Substitutions in a minibinder against a DUF222 domain-containing protein

The target was a DUF222 domain-containing protein from Actinomycetota.

Target sequence: MASNELLGHYLNDHLAGSVTGLNLAEQIETENAGTPLGQSMGELVADIGADKATLEHLMEQLGVDKSSVKQTSGWVAEKLSRLRFNDRVTGSEALSRLMEMEMLSVGIEGKLGLWRALQAVAGSGAHPGQLGKGGQPGDVVDLDRLIHRAQDQLEKLESHRLEAAIAAFEER

Starting binder sequence: QPSSYVIRFNLFMSILLDDDDDDDDAAPPVVRFFAASFLAILRRKGDDDGVRFVRRFMRSFKKKKKKK

Here is the predicted structure of the unmutated complex.
Amino acid sequence: MASNELLGHYLNDHLAGSVTGLNLAEQIETENAGTPLGQSMGELVADIGADKATLEHLMEQLGVDKSSVKQTSGWVAEKLSRLRFNDRVTGSEALSRLMEMEMLSVGIEGKLGLWRALQAVAGSGAHPGQLGKGGQPGDVVDLDRLIHRAQDQLEKLESHRLEAAIAAFEER
Amino acid sequence: QPSSYVIRFNLFMSILLDDDDDDDDAAPPVVRFFAASFLAILRRKGDDDGVRFVRRFMRSFKKKKKKK
């Protein structure tokens, strides 16, 4: 019953994604410390961190082991340092920033897909006592709110991504 | 614009699956996550060729696993 291996694998793939997204957002924040962009990225980091904690809480309530989180964190940090498209490779901090934001945007799209999938499962009755219907007292998570949060995060990031594109192609 | 997502997918995969990953038994969780994320975007944009490309890419891990 509680040993739905496919759901556990699905949630763990998304947890790995959330680790990656959080690390990437933190990297962008650090690279832009002391600027309005850095401030805005700090807010996004807080939002992404809260959503990761929500996913972890859901997994705990469903009895799903959070496998390979530590190993994923180390692996991600190493790969993301390459993904920065280091100034030596791109020749442009703005282009590197644009590419980082593009990867983060794709990651947030994946999170939106997670919440929508869970909402569909909850509505089908497949896991009625554990997932709830979203937005009601006693539900483990408020899926409607999580969906709107992800949409807002994408909109905020898109604004920054477009500014980074302008900077990258007009940089002096 | 349309085909830029396939180019982005290839770039991200080349970074995530560098020269140390050519004999992997299965796609790493982060790779599966990003492939699924790209598929969702490509489907929403109606990019059928992009969807086929990403699906073909992910099938290559299954072939390696069955062979080995």

Every structure and binding outcome below was computed, and nothing was measured experimentally.

The first mutant, F12L/F33R, replaced binder Phe12, which contacted target Glu102 and Met103, and Phe33, which lay against target His14, Gly17, Gly107 and Gly110. Predicted engagement of the target waned sharply relative to the starting design, and no reliable pose emerged. Glycines leave room for a flat ring against a helix backbone, a setting that probably suited charged arginine poorly, although the substitutions were not separated.

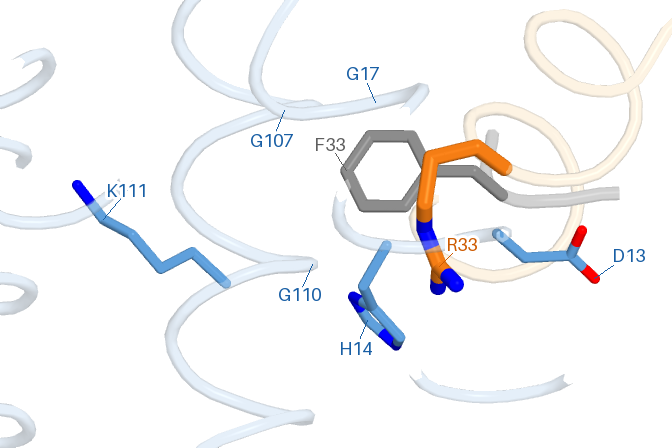
F33R is shown near target His14, Gly17, Gly107 and Gly110, with the old side chain gray, the new one orange and target residues blue. Here and below, any dashes link polar atoms that lie close in one sampled model; a bond that most other predictions lack is treated as absent in the text.

F33L alone changed the ring on that glycine-rich patch to an aliphatic side chain. Our model estimated that it greatly diminished binding, again without a dependable pose. Hydrophobicity alone appeared insufficient, perhaps because branched leucine cannot cover the surface as a ring does.

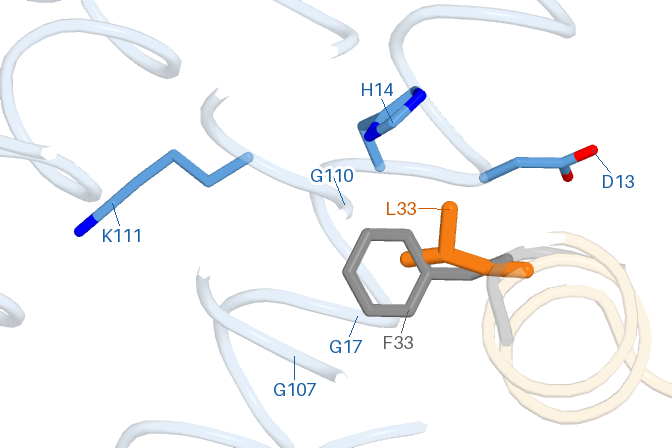
F33L is shown near target His14, Gly17, Gly107 and Gly110.

A26I enlarged an alanine in the binder's second helix that had no consistent target contact. The modeled complex suggested tighter binding, and this mutant became the running best. Ile26 reached target Gln71, Thr72 and Trp75. Binder Ala27 also gained Trp75 and Phe38 gained target Met103, while Val30 lost target Ala16. The larger side chain probably buried previously unused surface around the tryptophan.

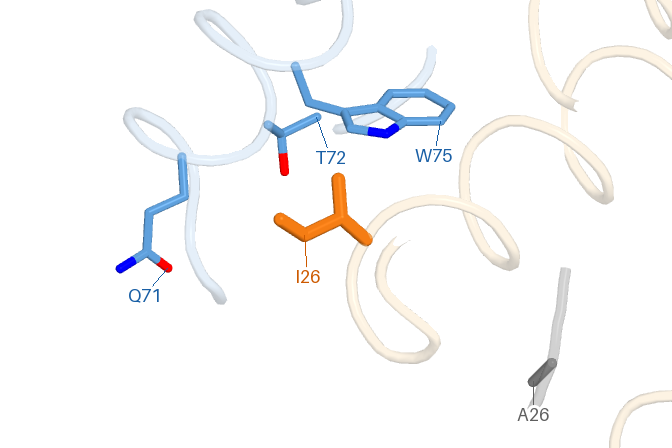
A26I is shown with target Gln71, Thr72 and Trp75, the old binder overlaid on the new pose.

L16W/V30L enlarged binder Leu16 and Val30, both of which touched target Trp75. The prediction flagged a possible affinity loss against the running best. Trp16 spread across target Thr20, Trp75, Lys79, Leu80 and Met103, and Leu30 traded Trp75 for target Ala16. Some contacts formed elsewhere, but binder Ala27, Phe34 and Phe38 each lost a partner, suggesting that the added bulk displaced neighboring packing.

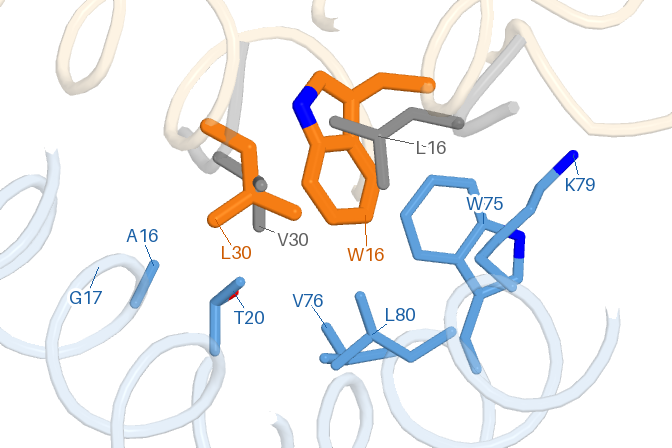
L16W/V30L is shown with target Ala16, Thr20, Trp75, Lys79 and Leu80.

D19A/R44H altered binder Asp19, a loop residue that grazed target Lys79 and Arg82, and Arg44, which formed a salt bridge with target Glu109. Predicted engagement of the target waned. Neither new residue held a contact. Losing the salt bridge was a plausible cause, though removing an acid near basic residues may also have mattered.

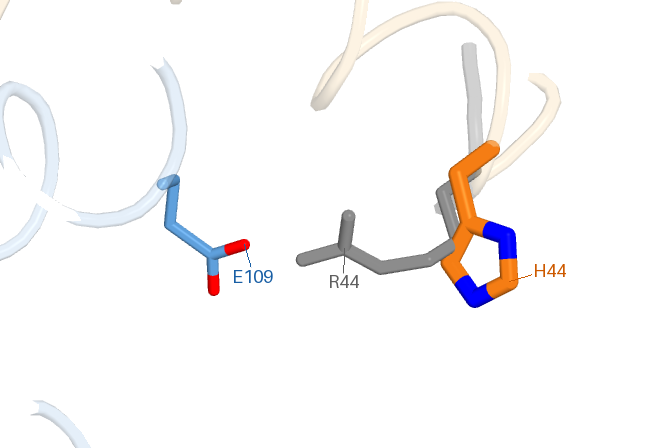
R44H is shown with target Glu109.

L16Y/R44H changed the binder leucine beside target Trp75 and the arginine paired with target Glu109. Our model estimated a steep fall in binding, and the binder could not be placed reliably. Because the earlier mutant containing R44H suffered less, Tyr16 probably added to the damage, consistent with a poor fit for aromatic bulk there.

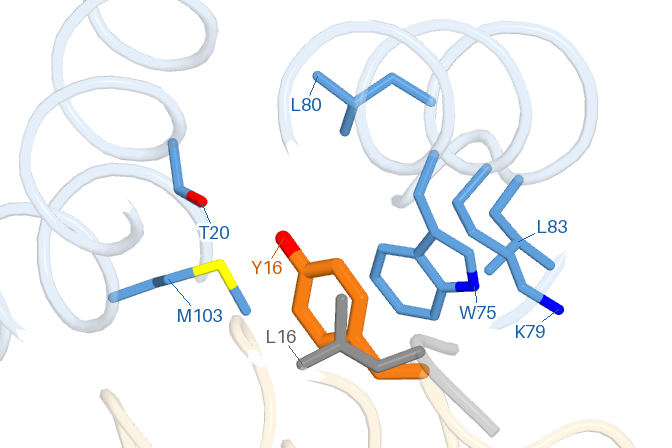
L16Y is shown near target Trp75, Lys79, Leu80 and Met103.

R8N/F12R altered the binder's first helix. In the running best, Arg8 contacted target Met103 and formed a salt bridge with Glu102, while Phe12 rested against target Leu80 and Met103. The modeled complex suggested far looser binding, with no trustworthy pose. A charge on this hydrophobic patch may have been costly, but Asn8 could have shared the blame.

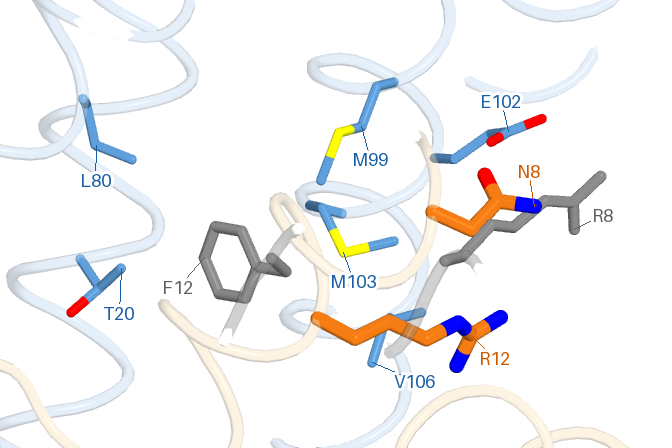
R8N/F12R is shown near target Leu80, Glu102 and Met103, the mutant overlaid on the earlier pose.

A40R lengthened a binder alanine that made no lasting target contact. The prediction flagged it as probably neutral for affinity, and it was not retained. Arg40 formed a salt bridge and a backbone hydrogen bond with target Glu109 and touched Gly113. Repulsion from nearby target Arg116 may have offset these gains.

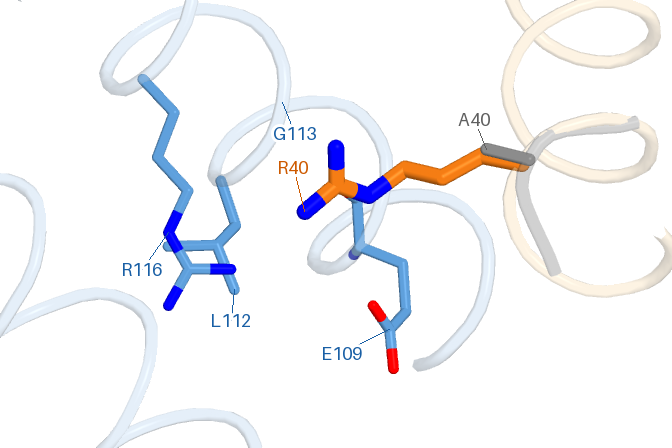
A40R is shown with target Glu109, Gly113 and Arg116.

L11F replaced a binder leucine that contacted target Val89 and Met99. Predicted engagement persisted essentially unchanged, and Leu11 was kept. Phe11 contacted target Leu83 and Met99, while binder Phe38 lost target Met103. One set of hydrophobic contacts had apparently been exchanged for a comparable one.

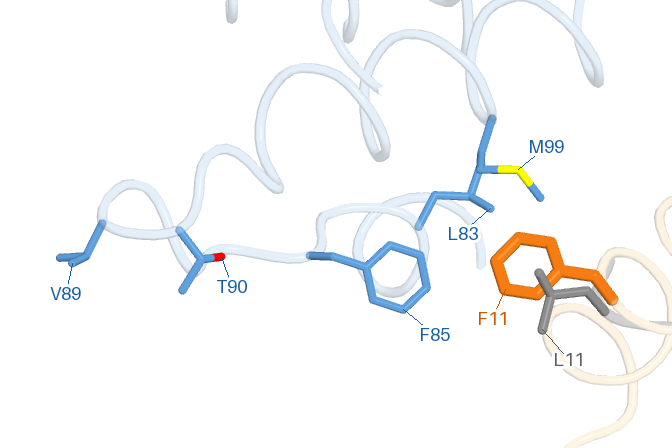
L11F is shown with target Leu83, Val89 and Met99.

R8Y/I15Y replaced binder Arg8, beside target Glu102 and Met103, and Ile15, which sat among target Lys79, Leu83, Val89 and Met99. Our model estimated that binding diminished greatly. Tyr8 retained only Glu102 and Tyr15 only Leu83, and binder Phe34 lost target Gly107. The rigid rings probably fitted less well than the side chains they replaced, though their separate effects were unresolved.

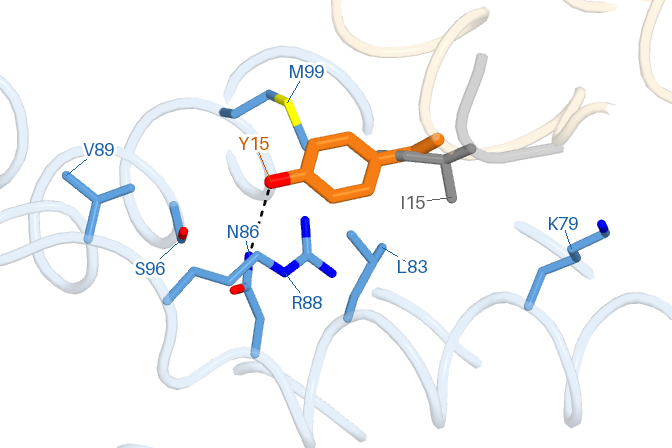
I15Y is shown with target Lys79, Leu83, Val89 and Met99.

R8L/A36R changed binder Arg8, which paired with target Glu102 but also lay near the like charge of target Arg161, and Ala36, which had no stable contact. The modeled complex suggested tighter binding, and both substitutions joined A26I in the running best. Leu8 gave up the salt bridge but still touched Glu102 and Met103, while Arg36 formed a salt bridge with target Asp13. Relief of repulsion, the new charge pair or both could explain the gain.

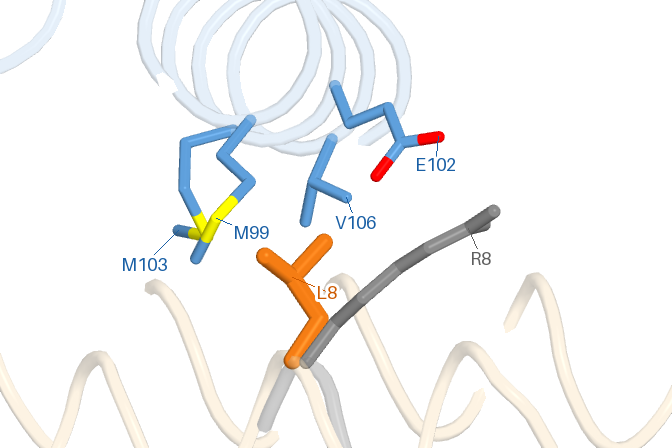
R8L is shown with target Met99, Glu102, Met103 and Val106.

P29S/A40R replaced binder Pro29, which touched target Asp13, and the non-contacting Ala40. The prediction flagged little or no change in affinity, and neither was retained. Ser29 added a hydrogen bond to Asp13, and Arg40 bonded to the backbone of target Glu109, again near Arg116. These polar contacts may have done little more than replace bonds to water.

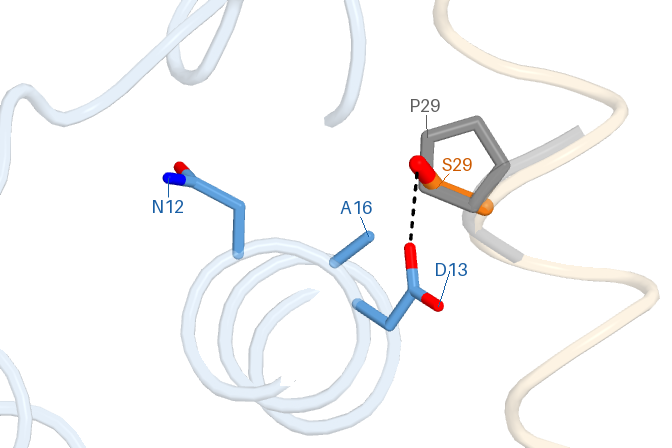
P29S is shown with target Asn12, Asp13 and Ala16.

R36N/S37Q altered binder Arg36, paired with target Asp13, and Ser37, which touched target Val106. Predicted engagement stayed about level, and the running best stood. Asn36 made no regular contact, while Gln37 reached Val106 and target Gly110. Binder Asp23 gained a hydrogen bond to target Trp75, and Ile41 lost target Glu109. The Arg36 salt bridge therefore seemed either dispensable or compensated for.

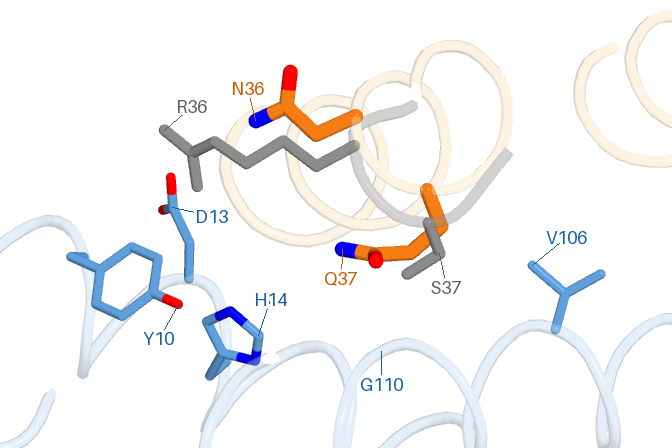
R36N/S37Q is shown with target Asp13, Val106 and Gly110.

F12L/F33K removed the binder rings that lay on target Leu80 and Met103 and on the glycine-rich patch. Our model estimated a large loss of binding. Leu12 kept only Met103. Lys33 touched target Asp13, His14 and Gly17 and hydrogen bonded to the Gly107 backbone, while binder Phe34 and Phe38 both lost Met103. The polar bond apparently could not make up for the missing aromatic packing.

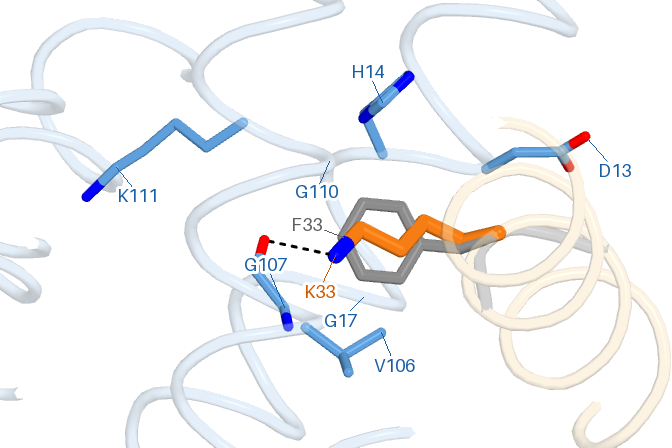
F33K is shown with target Asp13, His14, Gly17, Gly107 and Gly110.

I41Y/R44G changed binder Ile41, which contacted target Val106 and Glu109, and Arg44, the salt-bridge partner of Glu109. The modeled complex suggested looser binding than the running best. Tyr41 preserved the isoleucine's contacts, but Gly44 made none, and binder Lys45 approached target Arg161. The lost bridge, this repulsion and glycine's weak helix propensity may all have contributed.

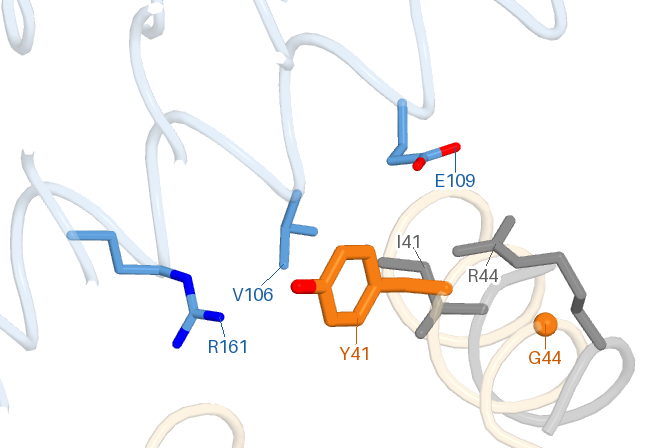
I41Y/R44G is shown with target Val106, Glu109 and Arg161.

F33L was then tested in the current running best, where Phe33 still covered target His14, Gly17, Gly107 and Gly110. The prediction flagged a possible affinity loss, milder than in the starting design. Leu33 touched target Asp13, His14 and Gly17 but not Gly107 or Gly110, and binder Phe34 and Phe38 lost target Met103. The ring thus appeared to span helical segments that leucine could not bridge.

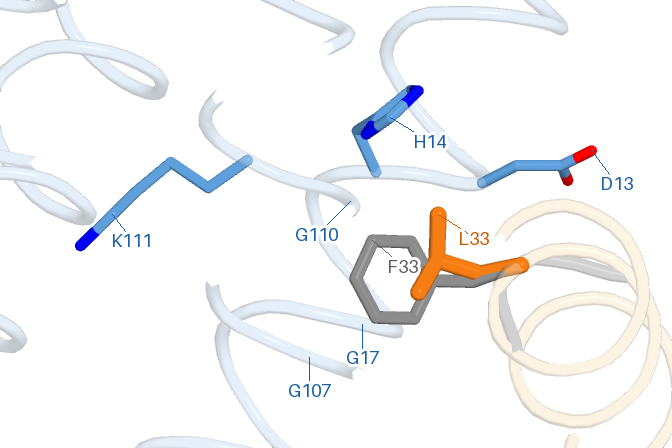
F33L is shown with target Asp13, His14, Gly17, Gly107 and Gly110.

I26H/R44K replaced binder Ile26, which contacted target Gln71, Thr72 and Trp75, and Arg44, paired with target Glu109. Predicted engagement waned. His26 held no contact, and binder Ala27 lost Trp75. Lys44 lay near target Arg116 without bridging to Glu109, so positive charge alone did not preserve that pairing. Either substitution could have caused the loss.

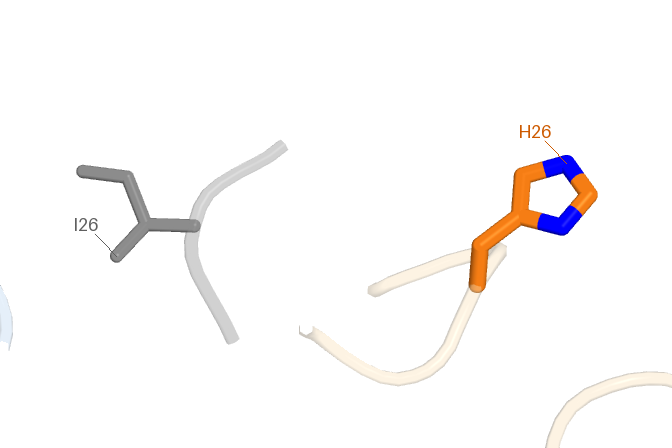
I26H is shown with the old binder overlaid on the new pose and no target residue near enough to draw.

The best design overall carried R8L/A26I/A36R. It was predicted to bind far better than the starting design, and its interface was modeled with confidence.

Final binder sequence: QPSSYVILFNLFMSILLDDDDDDDDIAPPVVRFFARSFLAILRRKGDDDGVRFVRRFMRSFKKKKKKK

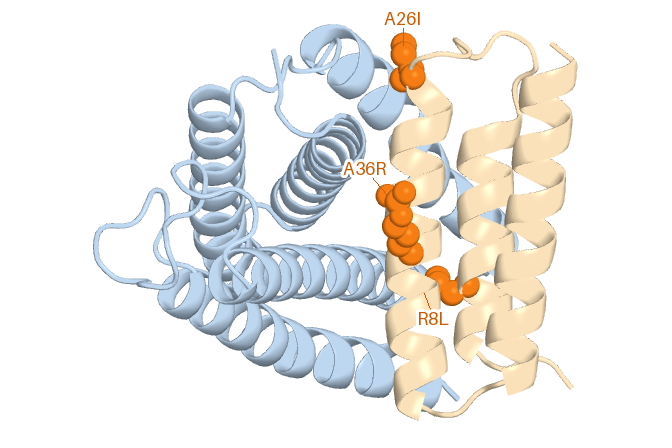
The final complex is shown with the target pale blue, the binder pale orange and the side chains that differ from the start as orange spheres.

Overall, the predictions favored a closely fitted hydrophobic face. Its clearest requirement was phenylalanine at binder position 33, over target His14, Gly17, Gly107 and Gly110. Binder Phe12, Phe34 and Phe38 surrounded target Met103, although Phe12 was never changed alone and the others were untested. Around target Trp75, the predictions favored isoleucine at binder position 26 and the modest side chains of Leu16 and Val30. Leu8 and Ile15 suited the region around target Met103 and Leu83, while position 11 accepted leucine or phenylalanine.

Among charged contacts, the predictions favored keeping binder Arg44 opposite target Glu109, since every mutant lacking it fared worse, though each carried another substitution. Binder Arg36 opposite target Asp13 seemed replaceable, and extra polar contacts from positions 29 and 40 brought no evident benefit. The results argued against charged residues at binder positions 12 and 33, leucine at 33, large aromatics at 8, 15 and 16, and possibly positive charge near target Arg116 or Arg161.